The target was the dihydroneopterin aldolase/epimerase domain-containing protein of Candidatus Acetothermia bacterium.

Target sequence: MTRLVRLGASGVQVKGYVGVREEERRVLRPLLVDLELQVEYDGSGELAGTVDLEAVLGVVEAKLRKGFRLLEDLAAEIAAGVLGLSPRVTWVRARVRKPLPPVAAHLEAEWAEVIQTRDGEGFLGVGGEPPT

Starting nanobody, numbered sequentially along the chain: QVQLVQSGGGLVQAGGSLRLSCAASVRLSSILLMGWYRQAPGKQRELVADILGDRYTSYADSGKGRFTISRDNAKNTVYLQMNRLKPEDTAVYYCHAFYVNSPNNEAWGQGTQVTVSS

This is the structural model for those sequences.
Amino acid sequence: MTRLVRLGASGVQVKGYVGVREEERRVLRPLLVDLELQVEYDGSGELAGTVDLEAVLGVVEAKLRKGFRLLEDLAAEIAAGVLGLSPRVTWVRARVRKPLPPVAAHLEAEWAEVIQTRDGEGFLGVGGEPPT
Amino acid sequence: QVQLVQSGGGLVQAGGSLRLSCAASVRLSSILLMGWYRQAPGKQRELVADILGDRYTSYADSGKGRFTISRDNAKNTVYLQMNRLKPEDTAVYYCHAFYVNSPNNEAWGQGTQVTVSS
């Protein structure tokens, strides 16, 4: 009856303030967010029996309203916010990509990714080791 | 290197309107994010409006409902339309672009003075 399903959004175009230097956090920059969730779906066919991806994206927007020094912390806040959106969310992977000029860095983007589970909270360091 | 050339601005009476322009030396499709910032004397530079991609616009509270950011791909130009101007809008306005197809991935315009008298 209850089904474990994976939901996700890839390449979500957003903007935020990110950087170790204070001046970097005063100029808006483009970012990409990738999300995967494991959700306990009740099989009802109703939105209330699952998780609304629009609500998930609202969490991302809310977290981006403040600045961050590190992508790691932004990804962690997104993962925690999405996990806390509903008890039906049991697992979250949140990746934040910072696009870079390919010529200057020989790469398209740098990124940080956080995985957080409701049953495996040791990943985020409740009584456990990094990534913190 | 991307060049951003600003035009518009000047002195206007309170309640009036101005349109700022920011012309890019590259196609706007190469630019991920453009924004308008302003800096009043003795204050830090602050975001006024931005456009992500072609149409995802956002506005700071100070100009919401009065200011409109738009882009004209054929002219490689981004505009800031400012209506119902107030003396507190007096500042130097800068456009900024973030892009990914050159060694330096951001550029600033030269700045344009906007002065609103009561």

All structures and outcomes described here were computed, and none was tested by experiment.

The first design combined Y56F, S58R, S102Y and N105A and was predicted to bind far less strongly than the starting nanobody, which served as the reference. Binder Ser58 in CDR2 had hydrogen-bonded to target Lys15, whereas nearby Tyr56 and the CDR3 residues Ser102 and Asn105 had made little or no contact. The variant could not be placed reliably on the target. Arginine may have brought an unfavorable positive charge toward Lys15, although its effect could not be separated from the other edits.

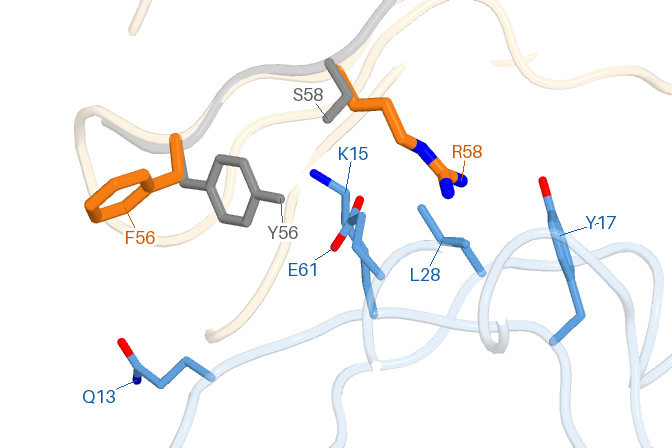
S58R and Y56F overlaid on the reference pose, with old side chains gray, new ones orange, and target Gln13, Lys15, Tyr17, Leu28 and Glu61 blue. Only one of the repeated predictions is pictured each time, with dashes for its possible hydrogen bonds; some don't hold up in repeat predictions, and the text doesn't count them.

Against the target, the design with L33P and F98L was predicted to perform far worse than the reference. Binder Leu33 in CDR1 had rested against target Leu28, Arg29 and Pro30, and Phe98 in CDR3 had shared the last two. No dependable binding geometry emerged. Both replacements were smaller and may have left this patch poorly covered, while proline could also have distorted the CDR1 backbone.

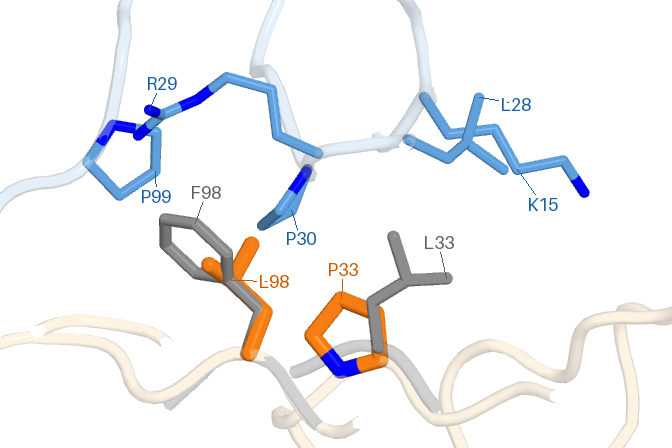
F98L and L33P overlaid on the reference pose, beside target Lys15, Leu28, Arg29, Pro30 and Pro99.

When L33A and Y56F were applied, predicted binding fell sharply. The position of the binder became uncertain. Because binder Tyr56 had only grazed target Gln13, Lys15 and Glu61, loss of its hydroxyl seemed a less likely cause than shortening Leu33 to a methyl group, which would struggle to cover target Leu28 through Pro30.

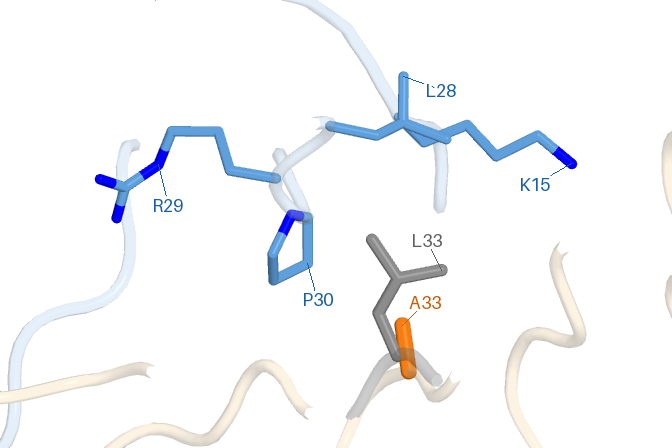
L33A overlaid on the reference pose, beside target Lys15, Leu28, Arg29 and Pro30.

The design pairing L33P with L52I was expected to bind much more weakly than the reference. Binder Leu52 in CDR2 had lain against Gln13 and Val14 on a target strand, and its replacement branched closer to the backbone. No reliable complex was obtained. Proline again displaced binder Leu33 from its patch on the target, so the result said little about isoleucine alone.

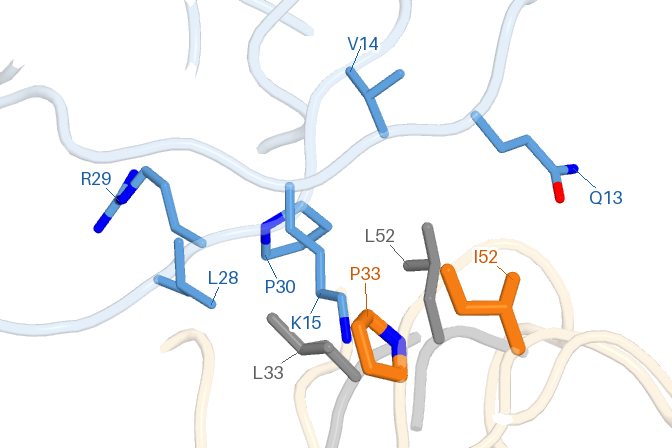
L33P and L52I with target Gln13 to Lys15 and Leu28 to Pro30.

With Y56R and F98W, the design performed better than the reference in the predictions. Where binder Tyr56 had made only glancing contact, Arg56 formed a salt bridge with target Glu61 and a hydrogen bond to the backbone of target Gln13. Binder Trp98 kept the packing against target Arg29 and Pro30 and added a hydrogen bond to the backbone of target Leu28, which an indole NH can donate and a phenyl ring cannot. Binder Leu52 meanwhile exchanged target Gln13 and Val14 for Lys15. The new polar contacts plausibly explained the gain, though neither edit was isolated. Both were carried forward in the new reference.

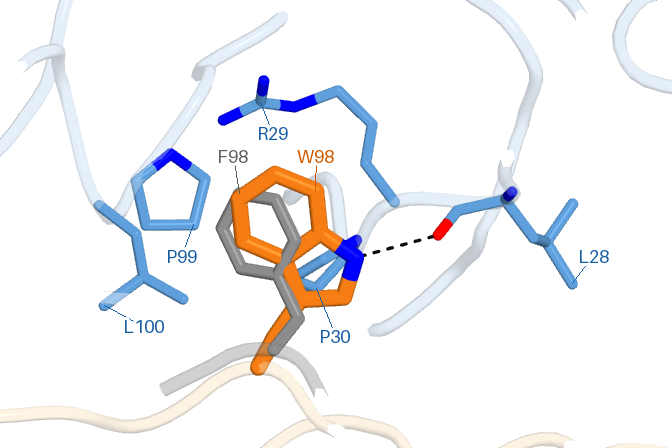
F98W with target Leu28, Arg29, Pro30, Pro99 and Leu100.

Introducing L52I and H96Y sent computed binding far below that of the reference. Binder Leu52 had contacted target Lys15, and His96 in CDR3 had sat against target Val27. The variant had no well-defined placement. Tyrosine may have been too large for the space beside Val27, or isoleucine may have fitted poorly against the target strand.

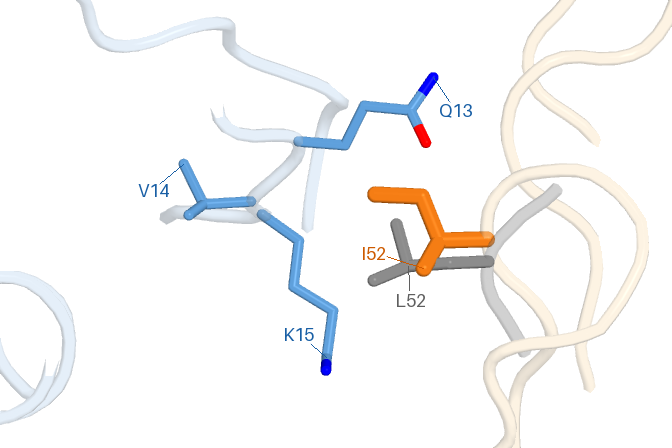
L52I with target Gln13, Val14 and Lys15.

The design carrying S58Y and W98F was predicted to bind far less strongly than the reference. The edits replaced the binder side chains that had hydrogen-bonded to target Lys15 and to the backbone of target Leu28, and new contacts could not be assigned. Phe98 had supported a defined complex in the starting nanobody, which suggested that a bulky ring in place of the small Ser58 contributed to the loss.

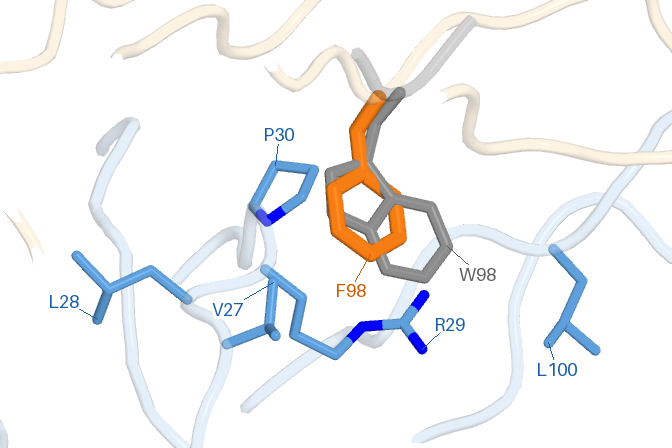
W98F with target Val27, Leu28, Arg29, Pro30 and Leu100.

A design with D50Y, R56S, S58T and Y99R was modelled as performing far worse than the reference. In CDR2, binder Asp50 had formed a salt bridge with target Lys15, Ser58 had hydrogen-bonded to the same lysine, and Arg56 had paired with target Glu61. Tyr99 in CDR3 had only brushed target Leu100. The variant found no convincing orientation, plausibly because neither salt bridge could be retained.

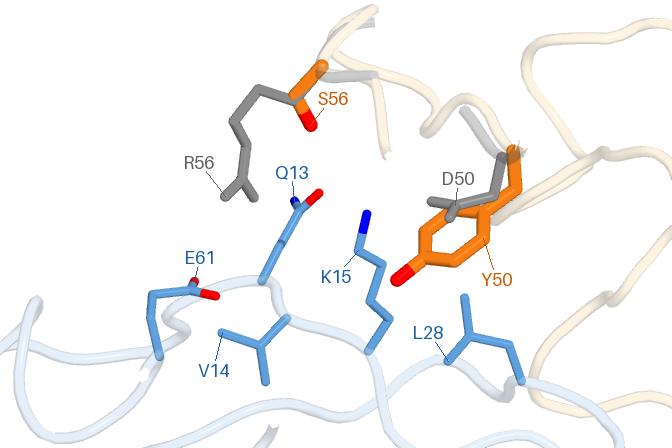
D50Y and R56S overlaid on the reference pose, beside target Gln13, Val14, Lys15, Leu28 and Glu61.

When R56N, P103V, N104M and N105I were applied, predicted binding stayed about level. Binder Asn56 lost the bonds to target Glu61 and Gln13 and only skimmed Lys15, while binder Ile105 gave up the packing and backbone hydrogen bond that Asn105 had made with target Leu100. Elsewhere in CDR3, two previously little-used positions became engaged: Val103 met target Pro102, and Met104 reached target Pro30 and Pro99. Binder Leu52 also shifted from target Lys15 to Val14. New nonpolar packing appeared to offset the lost polar contacts, and the reference was kept.

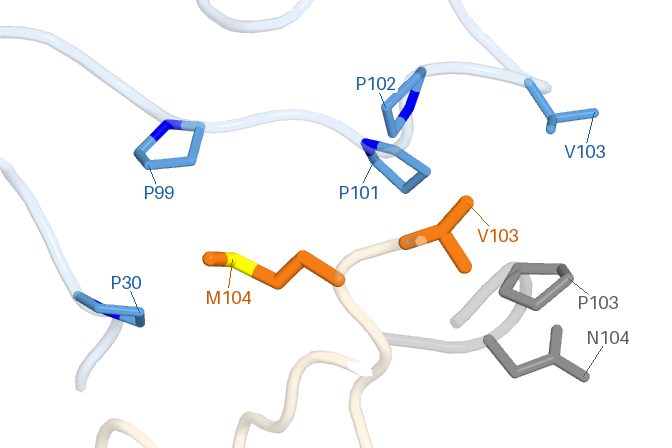
N104M and P103V, with the earlier binder overlaid on the new pose, beside target Pro30, Pro99, Pro101, Pro102 and Val103.

The design combining L32W, D54N, P103T and N104M was predicted to bind more strongly than the reference. In CDR1, binder Leu32 had touched target Pro30 and Pro99; the broader Trp32 kept both and extended to Gln13 and Leu32 of the target. Binder Pro103 had scarcely reached target Val103, and Asn104 had lacked a stable partner, but Thr103 now lay against target Pro102 and Met104 against target Pro99. In CDR2, Asn54 lost the faint contact that Asp54 had made with target Gln13, and binder Leu52 moved from target Lys15 to Val14.

Fuller coverage of the target's proline rings, which suit aromatic and other nonpolar side chains, was a likely source of the gain, but no single edit could be credited. All four were carried forward in the new reference.

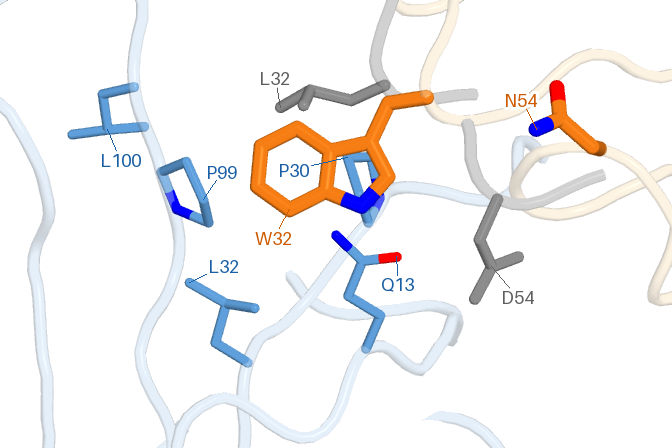
L32W and D54N with target Gln13, Pro30, Leu32, Pro99 and Leu100.

The design with L33Q, D50E, H96I and T103I fared far worse than the reference in the predictions. Binder Leu33 had been seated against target Lys15 and Leu28 through Pro30, with Asp50 sharing Lys15 and Leu28. Binder His96 and Thr103 had covered target Val27 and Pro102, respectively. The resulting complex was too uncertain to interpret. A polar amide at position 33 and a longer acid at position 50 may have disturbed their shared site, although the CDR3 edits could also have contributed.

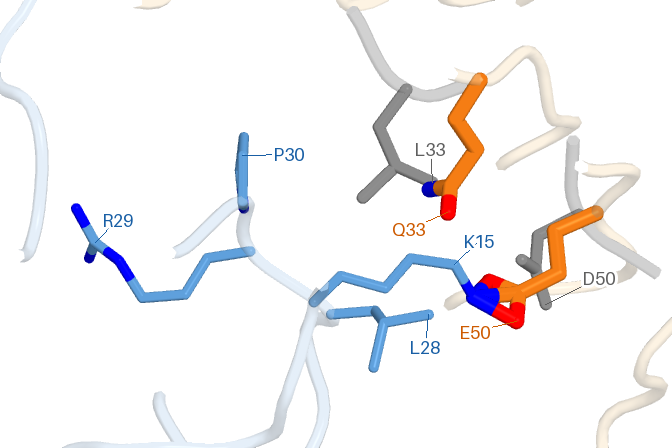
L33Q and D50E with target Lys15, Leu28, Arg29 and Pro30.

Applying L33W and D50Q caused a large drop in computed binding. Neutral glutamine could not reproduce the salt bridge between binder Asp50 and target Lys15, and tryptophan may have crowded the space that binder Leu33 had filled beside target Leu28. Without a reliable bound arrangement, both explanations remained inferences.

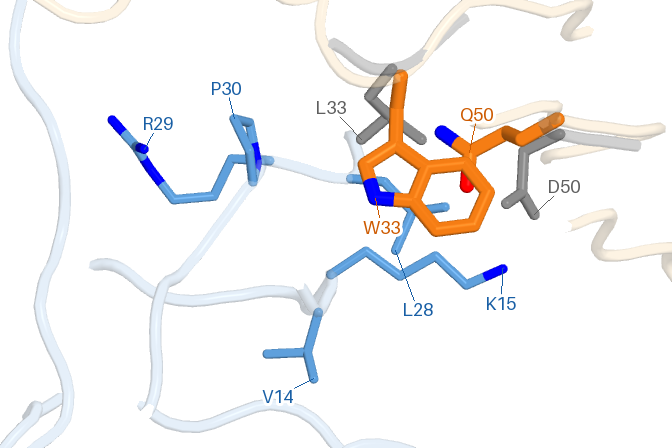
L33W and D50Q overlaid on the reference pose, beside target Val14, Lys15, Leu28, Arg29 and Pro30.

The design with W32F and L33R was expected to bind far less strongly than the reference. These adjacent CDR1 positions had both contacted target Pro30, and the variant could not be positioned with confidence. Phenylalanine offered less surface than Trp32 for spanning target Gln13 and Pro99. Arginine replaced a hydrophobic side chain with a positive one near target Lys15 and Arg29, where repulsion seemed likely.

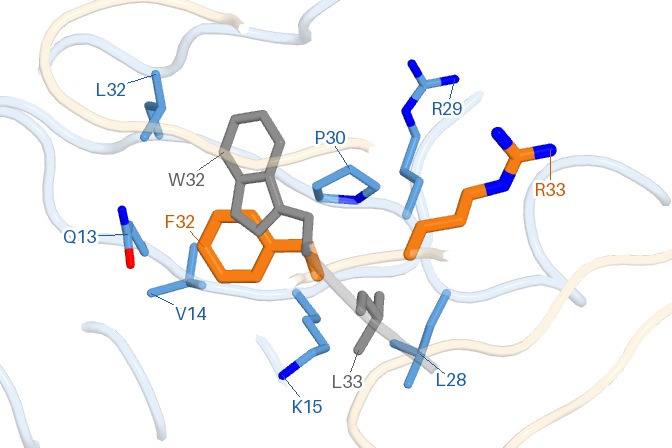
W32F and L33R with target Gln13 to Lys15, Leu28 to Pro30, and Leu32.

Restoring four starting residues through W32L, R56Y, W98F and M104N gave a design predicted to perform far worse than the reference. A complex was still modelled, but binder Leu32 reached only target Pro30, and Asn104 lost the contact with target Pro99. Binder Tyr56 hydrogen-bonded to target Glu61 in place of the salt bridge and the bond to Gln13. Binder Phe98 still covered target Arg29 and Pro30 but lacked the hydrogen bond to Leu28. Binder Thr103 also left target Pro102, and the added contacts of binder Leu52 with target Gln13 and Lys15 apparently did not compensate. The result supported the value of the four replaced residues as a group.

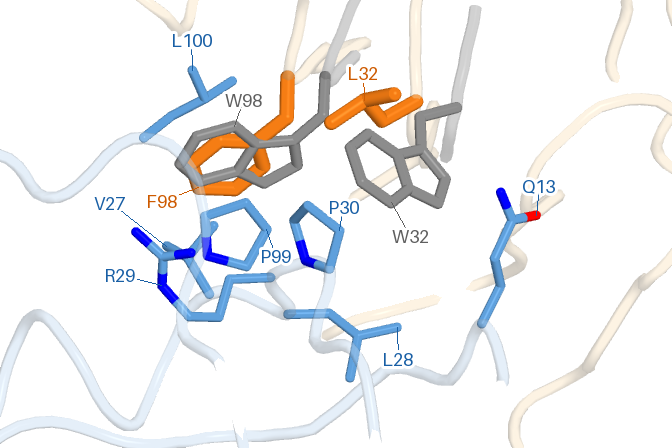
W98F and W32L with target Gln13, Val27 to Pro30, Pro99 and Leu100.

When L33T and D50E were introduced, predicted binding declined steeply. No trustworthy placement was found. Threonine, shorter and more polar than binder Leu33, probably covered target Leu28 through Pro30 less well. Glutamate kept the charge of binder Asp50, but its extra length may have misaligned the salt bridge to target Lys15.

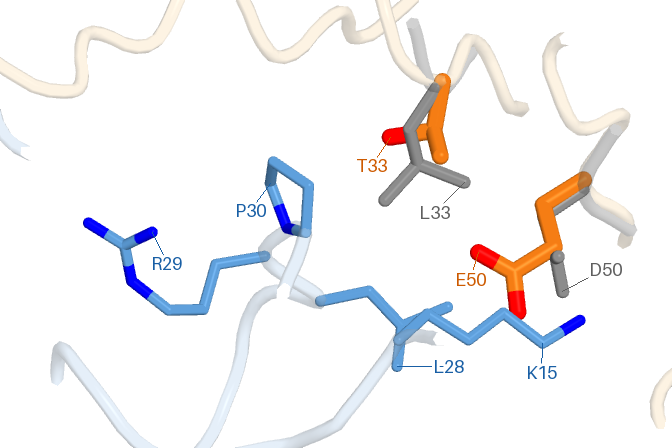
L33T and D50E overlaid on the reference pose, beside target Lys15, Leu28, Arg29 and Pro30.

The best design overall carried L32W, D54N, Y56R, F98W, P103T and N104M. It was predicted to bind far better than the starting nanobody, and its interface was modelled with moderate confidence.

Final sequence: QVQLVQSGGGLVQAGGSLRLSCAASVRLSSIWLMGWYRQAPGKQRELVADILGNRRTSYADSGKGRFTISRDNAKNTVYLQMNRLKPEDTAVYYCHAWYVNSTMNEAWGQGTQVTVSS

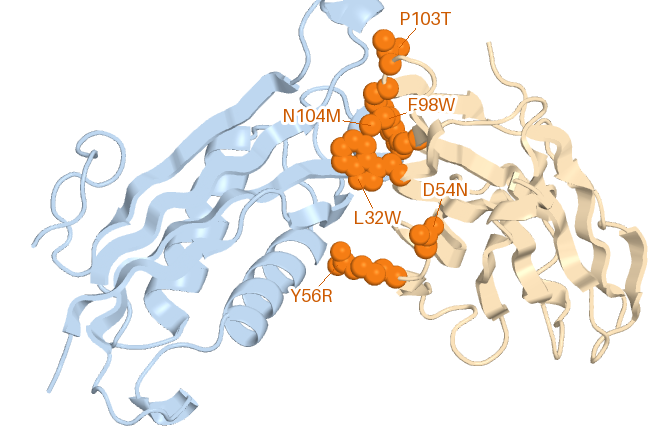
The final complex, with the target pale blue, the binder pale orange, and side chains that differ from the start as orange spheres.

The predictions favored a binder that covered target Val27 through Pro30 and the nearby prolines with largely nonpolar side chains. Binder Leu33 lay at the center of this surface, with Trp32 spanning target Pro30 and Pro99 and Trp98 combining packing with a hydrogen bond to the target backbone. Binder Met104 and Thr103 extended coverage over target Pro99 and Pro102. Binder His96 and the framework residues Tyr37 and Trp108 surrounded target Val27, while Tyr37 and Leu47 engaged target Leu28.

Beside this surface, the predictions favored complementary polar groups in CDR2: the short acid Asp50 and the small hydroxyl of Ser58 for target Lys15, and Arg56 for target Glu61. One design lost that arginine without a net penalty while gaining CDR3 packing.

The predictions argued against replacing binder Leu33, whether with smaller, larger, polar or charged residues, and against changing Asp50 or enlarging Ser58. Designs containing L52I or a substitution at His96 also fared poorly. Because every edit was made alongside others, these preferences rested on recurring patterns rather than on isolated effects.